The target is an enoyl-(acyl carrier protein) reductase from Alphaproteobacteria.

Target sequence: MIWRTGIRVNVLSPGPTRTDLAAEVVGASDMEALGAMTPLGRLGDPAETASAAAFLASCDSSFMTGAEAFVDGGLAQV

Starting minibinder: DDDDDDYDIVIIPLFGLDDDDPDKRKFLFLIVNKNGDVSVKTVTFSVKPDPFQPLFFGRHKFHVFLLPDGRLLLIFFDDDDGDIFFEIIPLQ

Predicted structure:
Amino acid sequence: MIWRTGIRVNVLSPGPTRTDLAAEVVGASDMEALGAMTPLGRLGDPAETASAAAFLASCDSSFMTGAEAFVDGGLAQV
Amino acid sequence: DDDDDDYDIVIIPLFGLDDDDPDKRKFLFLIVNKNGDVSVKTVTFSVKPDPFQPLFFGRHKFHVFLLPDGRLLLIFFDDDDGDIFFEIIPLQ
Repeated sequence: MIWRTGIRVNVLSPGPTRTDLAAEVVGASDMEALGAMTPLGRLGDPAETASAAAFLASCDSSFMTGAEAFVDGGLAQV
Repeated sequence: DDDDDDYDIVIIPLFGLDDDDPDKRKFLFLIVNKNGDVSVKTVTFSVKPDPFQPLFFGRHKFHVFLLPDGRLLLIFFDDDDGDIFFEIIPLQ
């Protein structure tokens, strides 16, 4: 029997992101060093992660389910 | 119309952003209805993490299944010691 549903399920994996909590815990110089390790050479902005989440939530990604999207400035490749 | 079987889910693992609780894996579930309204549910597993996972390299293996009654079954594989954890998640 084939189970059919209209529900899509996807995973969004953010990389190092500039947040107020991370800046308080890690320290600003350590945050900037972590961003420099990414291929894009910077931290992500929370709005950049939110845009990817909106894409996965929208009909623009209607053929995507079971996918994992990395929004990490390329870090997972190094 | 608000129909419960017309929604999508975006899962966001929150690894390495909170070293106060290294034994936990936190996931945000963004539940999106057909109108684009988003509700947020936080799910926490107690897992046995590698303490170096906060260095943000790679992904963790997990699977999500939609049960016939509309609940989600989340299965998480801990690659370091081969443990398997699971949780049944009610969607409001």

All structures and binding outcomes here are computed rather than measured.

For binding to the target, V32K/L55Y is predicted to be beneficial. Val32, on the binder's second strand, rests against the target's Ala57. Lysine keeps that contact and adds a hydrogen bond to the alanine's backbone, at the end of a helix where carbonyls are often exposed. Loop position 55 makes no lasting contact as either residue, so lysine is the likelier contributor. Both mutations enter the working design.

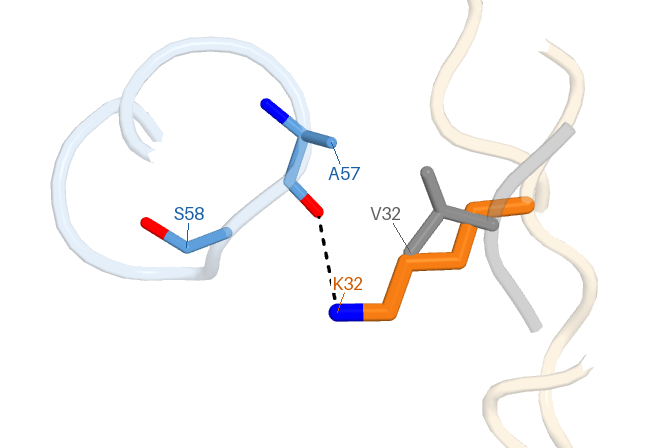
V32K beside the target's Ala57 and Ser58, with the old side chain in gray, the new one in orange and target residues in blue. Each close-up shows one of several predicted models, with close polar atoms joined by dashes; some don't hold up in repeat predictions, and the text doesn't count them.

Next comes Y7R/K32R. Predicted call: reduces binding. Arg7, on the binder's first strand, retains a backbone bond to the target's Arg8 but loses tyrosine's packing against the target's Ile7. Arg32 still touches Ala57, without lysine's hydrogen bond. The binder's Asp5 picks up contacts with Ile7, apparently too little compensation, and the variant is dropped.

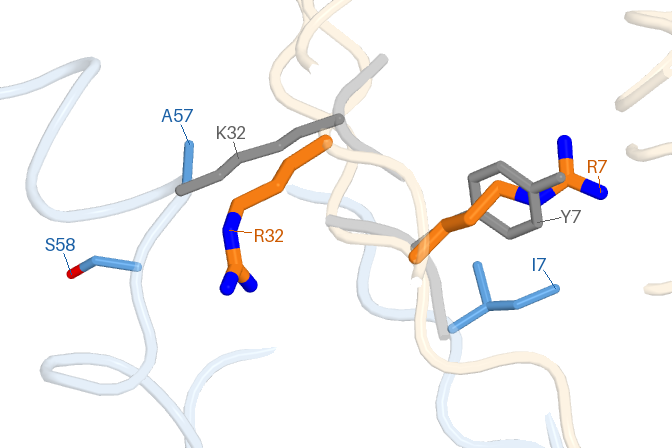
Y7R and K32R with the target's Ile7, Ala57 and Ser58.

Swapped into the working design, D6L/V10M sharply impairs predicted binding, leaving no reliable placement for the binder. Its loop residue Asp6 only grazes the target, whereas Val10, on the first strand, sits against the target's Leu56 and Ala57. Methionine may be too long for that spot, though the two mutations cannot be separated.

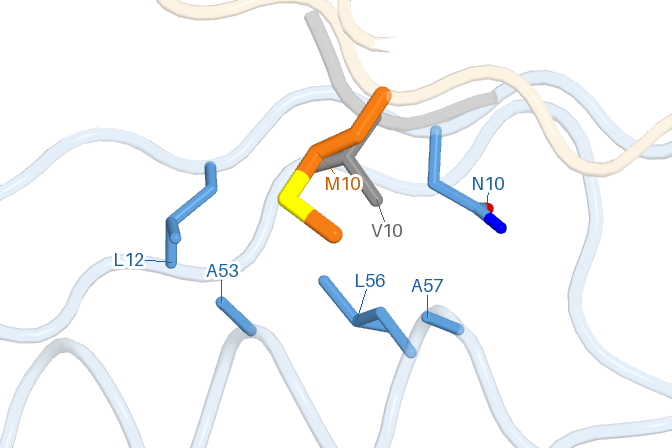
V10M near the target's Leu12, Ala53, Leu56 and Ala57.

If I11L/I12L is made, the binder is expected to bind much worse, and no convincing complex forms. The binder's Ile11 pairs backbones with the target's Asn10 and Leu12 while touching Val9 and Val11; its Ile12 lies against Leu12 and Pro14. Leucine is equally large but branches farther from the backbone, which may suit this paired strand less well.

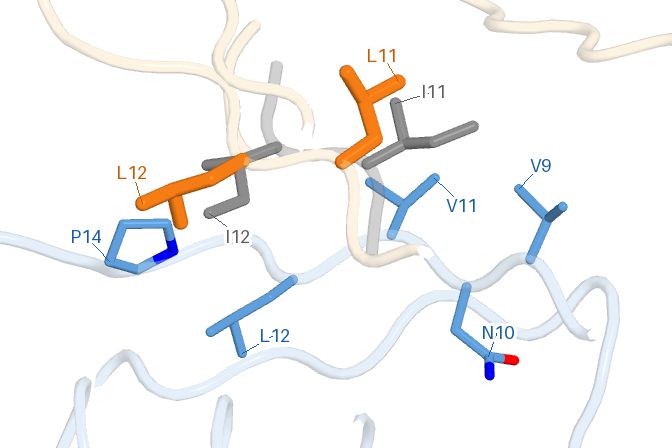
I11L and I12L along the target's Val9 to Leu12 and Pro14.

For predicted binding, G70P is beneficial. The binder's loop glycine has no lasting contact, while proline reaches the target's Ile7. Its ring offers a small nonpolar surface and may also stiffen the loop. The binder's Pro13 and Val64 lose their contacts with the target's Val11 and Val9, but the balance is favorable and Pro70 is kept.

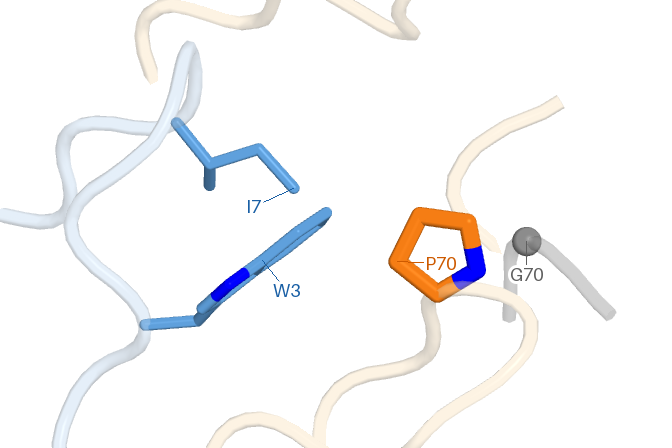
G70P beside the target's Trp3 and Ile7.

The next variant is D5N/Y7H/I9E. Predicted call: greatly reduces binding, with no trustworthy pose. The binder's Asp5 is peripheral, but Tyr7 covers the target's Ile7, and Ile9 touches its Val9 while pairing with the backbone of Arg8 and Asn10. Putting a charge on that nonpolar surface is a plausible cost, as is the more polar ring at 7.

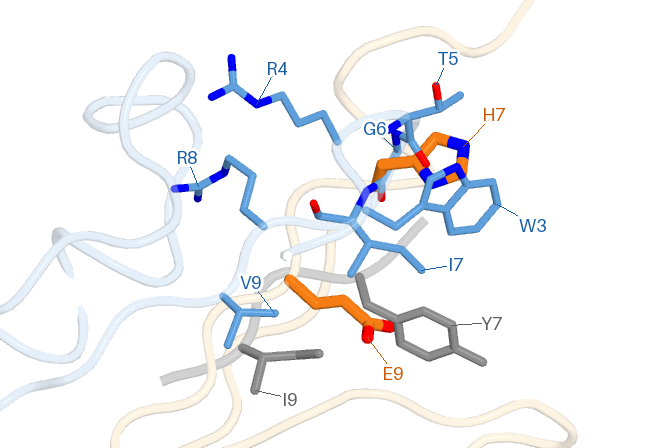
Y7H and I9E, laid onto the earlier design's pose, by the target's Trp3 to Val9.

Introduced into the working design, V10F severely impairs predicted binding, and the binder finds no dependable position. This time the mutation stands alone. Phenylalanine is as hydrophobic as one could ask, so the likely problem is fitting its ring where valine meets the target's helix at Leu56 and Ala57.

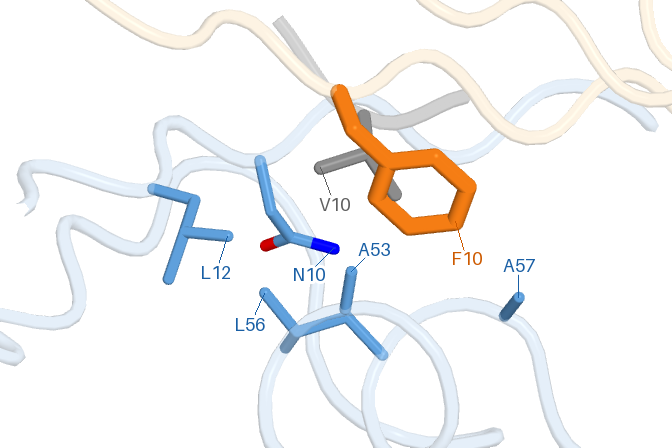
V10F facing the target's Leu12, Ala53, Leu56 and Ala57.

With I9Y/L66V, the binder is expected to bind far worse, again without a credible complex. Tyrosine puts a large ring where the binder's Ile9 meets the target's Val9. Valine shortens Leu66, a fourth-strand residue that reaches the target's Ile2 and Ile7. Crowding at one site or a gap at the other could be responsible.

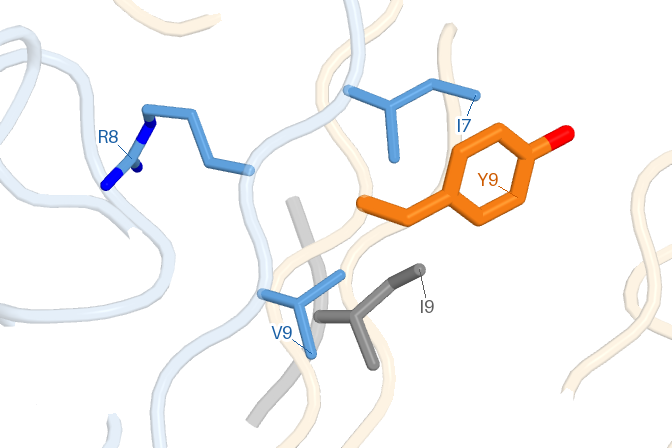
I9Y, laid onto the earlier design's pose, by the target's Ile7, Arg8 and Val9.

For binding to the target, L30E/K32E/L72T is predicted to be highly detrimental. Glu32 touches the target's Ala57 but lacks lysine's hydrogen bond, and Glu30 brings a second acid near the helix at Ala53. Negative charge probably suits this helix end poorly. Thr72 gives up leucine's faint contact with the target's Val9. The binder shifts, gaining packing along the target's strand but losing its Tyr7 and Pro70 contacts with Ile7.

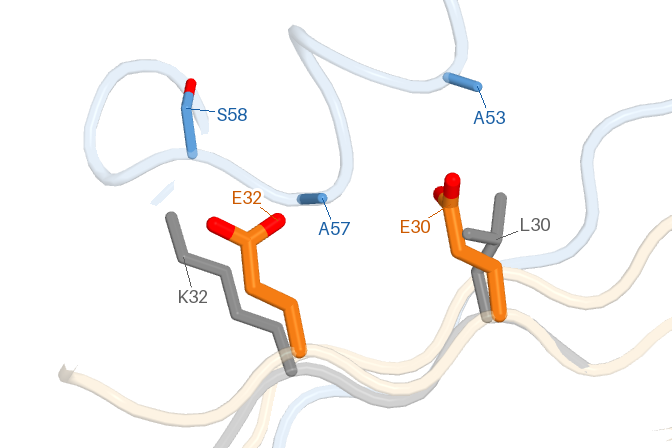
K32E and L30E near the target's Ala53, Ala57 and Ser58.

Now take V10T/I12F/L30I. Predicted call: strongly reduces binding, and the pose is unresolved. Threonine keeps valine's shape but offers a hydroxyl to the target's Leu56 and Ala57, while phenylalanine adds bulk by its Leu12 and Pro14. The binder's Leu30 only brushes Ala53, so the two first-strand mutations are the likelier causes.

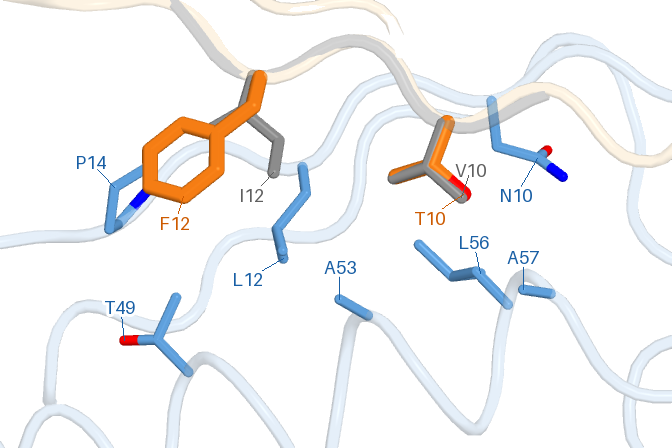
V10T and I12F with the target's Leu12, Pro14, Leu56 and Ala57.

Placed in the working design, L66F badly impairs predicted binding. The binder's Leu66 touches the target's Ile2 and Ile7; phenylalanine keeps only Ile7, and the binder's Pro70 loses its own contact there. Pro13 and Val64 regain their packing without rescuing the variant. The rigid ring may disturb how neighboring side chains share Ile7.

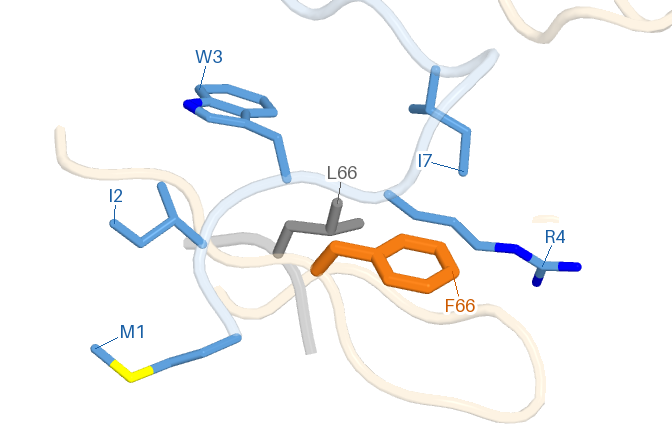
L66F beside the target's Met1 to Arg4 and Ile7.

If I9A/F62A is made, modelled binding becomes much worse, with no well-defined complex. The binder's Ile9 and fourth-strand Phe62 cover the target's Val9 and Val11, respectively. Two alanines would remove much of that nonpolar cover and might also weaken the binder's own sheet.

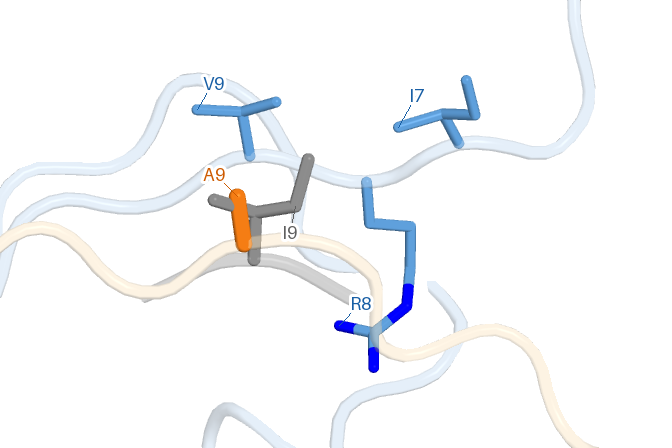
I9A by the target's Ile7, Arg8 and Val9.

For predicted binding, D5Y/I12Y/D20L is detrimental. The binder's Tyr12 still meets the target's Leu12 and Pro14, so a ring can be accommodated here, but the pose moves and Leu66 loses the target's Ile2. In the loops, Tyr5 only skims the target and Leu20 makes no lasting contact. The added bulk seems to buy no useful packing.

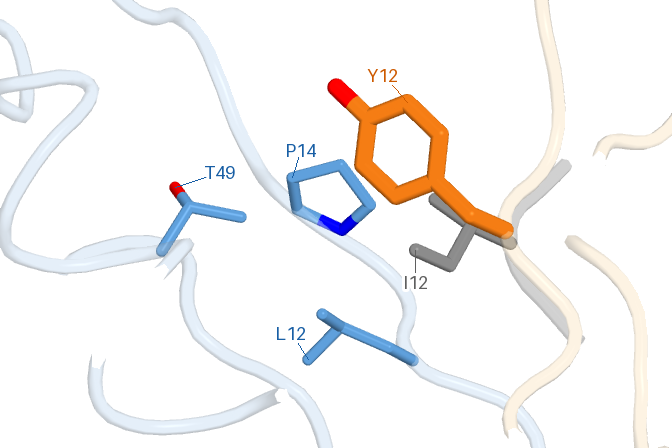
I12Y near the target's Leu12, Pro14 and Thr49.

Consider F57H on its own. Predicted call: does essentially nothing to binding. The binder's loop residue Phe57 lies against the target's Gly15, Pro16 and Leu75, and histidine lets go of all of them. The contacts do not explain why this costs so little. The working design keeps phenylalanine.

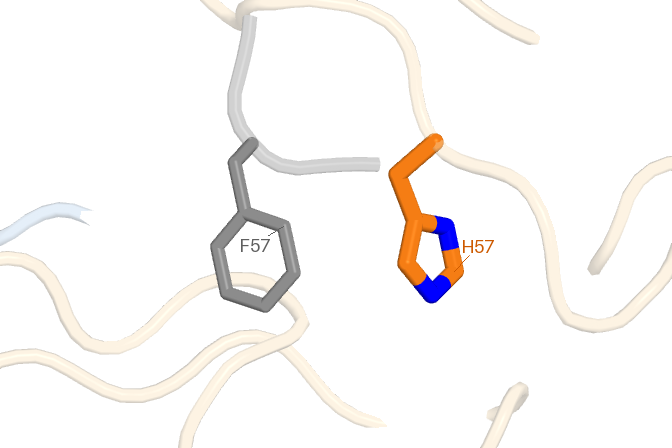
F57H, with the old binder laid onto the new pose and no target residue close enough to draw.

Swapped in alone, I9Y drastically impairs predicted binding and leaves the binder without a reliable pose. It therefore needs no help from L66V to cause a large loss. The space against the target's Val9, in the middle of the paired strands, probably cannot take a tyrosine.

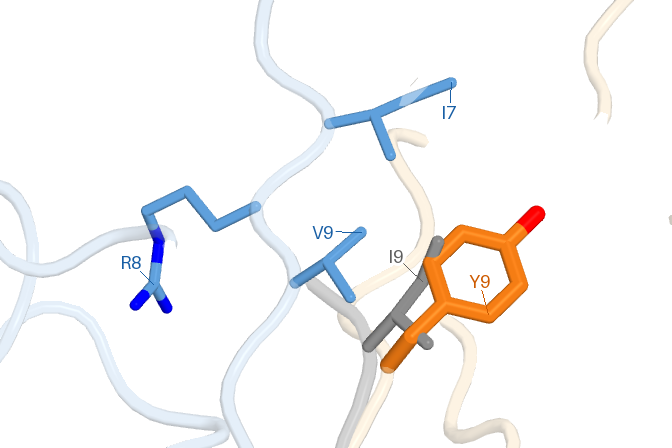
I9Y by the target's Ile7, Arg8 and Val9.

With I9A/I12L/L14F, the binder should bind far worse, and no convincing complex is predicted. Alanine trims the side chain facing the target's Val9, leucine reshapes the one on its Leu12 and Pro14, and phenylalanine enlarges a loop residue that merely grazes Pro14. Both strand positions lose their β-branching, which may matter, but no mutation is isolated.

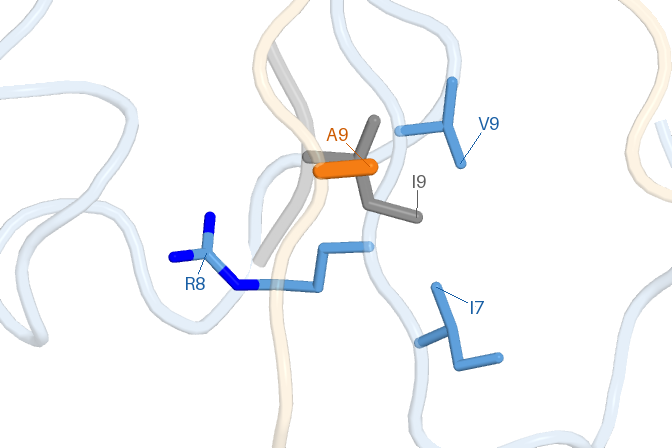
I9A next to the target's Ile7, Arg8 and Val9.

For binding to the target, Y7H/I9L is computed to be strongly detrimental, with no dependable pose. Histidine offers the target's Ile7 a smaller, more polar ring than tyrosine does. Leucine preserves size and hydrophobicity opposite the target's Val9 but moves the branch point. Either could unsettle the strand pairing.

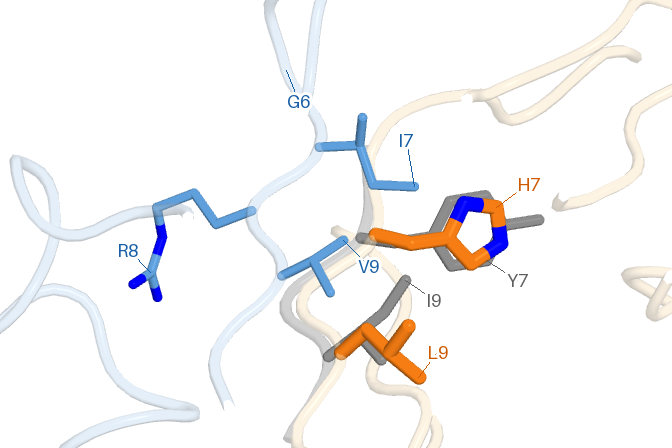
I9L and Y7H along the target's Gly6 to Val9.

Next is D5M/I12M. Predicted call: reduces binding. The binder's Met5 settles against the target's Gly6, Ile7 and Arg8, where aspartate hardly made contact, while Met12 keeps Leu12 but loses Pro14. The binder shifts and gains other contacts, yet Leu66 loses the target's Ile2 and Pro70 its Ile7. The new packing apparently does not repay those losses.

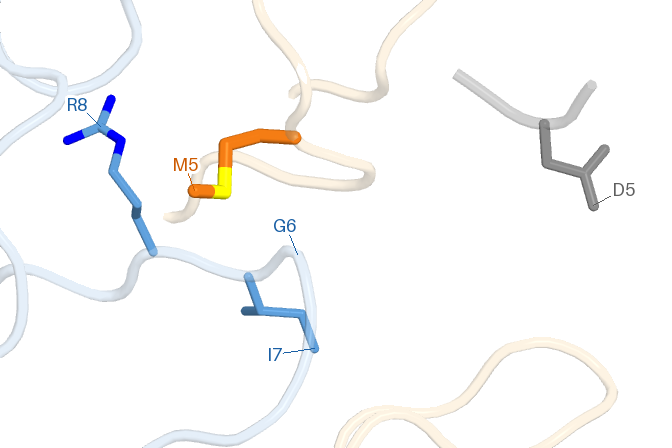
D5M by the target's Gly6, Ile7 and Arg8, with the old binder laid onto the new pose.

Swapped into the working design, I9V/G16Y/F57H boosts predicted binding. Valine, β-branched like isoleucine, preserves the backbone pairing and the contact with the target's Val9. The binder's Tyr16, replacing a loop glycine with no lasting contact, takes over Gly15, Pro16 and Leu75 as His57 withdraws. Its Pro13, Asp20 and Leu91 also gain contacts, while Leu66 loses the target's Ile2. F57H alone was neutral, which points to Tyr16, Val9 or the combination. All three are kept.

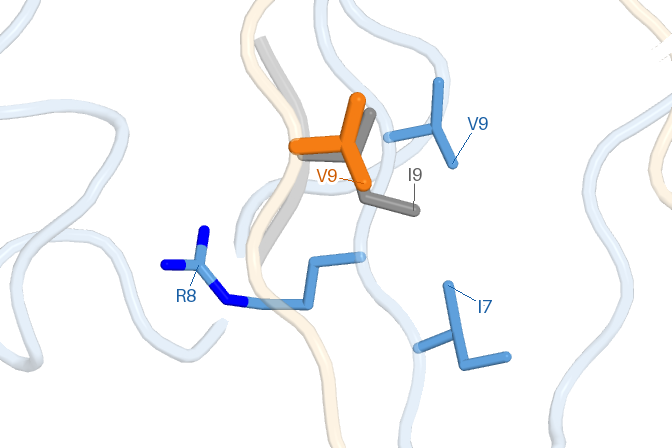
I9V beside the target's Ile7, Arg8 and Val9.

The best design thus carries I9V/G16Y/V32K/L55Y/F57H/G70P, and its predicted binding is far better than at the start, with a confidently modelled interface.

Final sequence: DDDDDDYDVVIIPLFYLDDDDPDKRKFLFLIKNKNGDVSVKTVTFSVKPDPFQPYFHGRHKFHVFLLPDPRLLLIFFDDDDGDIFFEIIPLQ

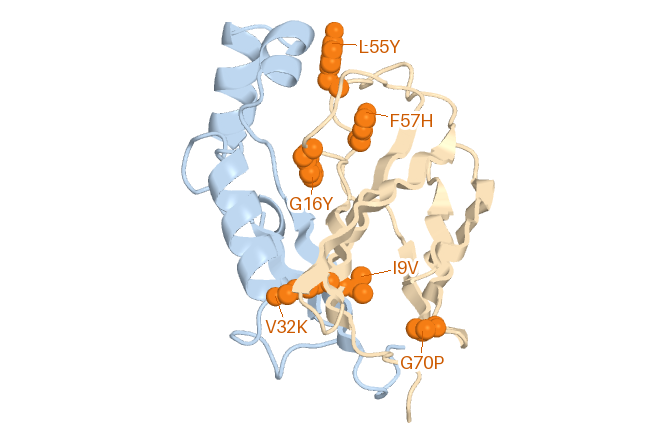
The final complex, with the target in pale blue, the binder in pale orange and side chains that differ from the start as orange spheres.

The predictions favor a binder whose first strand pairs with the target's backbone from Gly6 to Leu12, using compact, β-branched, nonpolar side chains in the middle. That means valine or isoleucine at binder position 9 against the target's Val9, valine at 10 against Leu56 and Ala57, and isoleucine at 11 and 12. Phe62 adds cover for the target's Val11.

Around that strand, they favor nonpolar packing on the target's Ile7 from the binder's Tyr7, Leu66 and Pro70, and a lysine at 32 to bond with the backbone of Ala57. Tyrosine at 16 can cover the target's Gly15, Pro16 and Leu75, while Phe57 is dispensable. In the final model, the binder's Tyr55 and Phe56 also reach helical residues Val25, Leu34 and Met37, though their value is not tested separately.

The clearest things to avoid are tyrosine at 9 and phenylalanine at 10 or 66, each a large predicted loss on its own. Combined mutations also argue against polar residues at 9 and 10, alanine at 9, leucine in place of the strand's isoleucines, and acids at 30 and 32.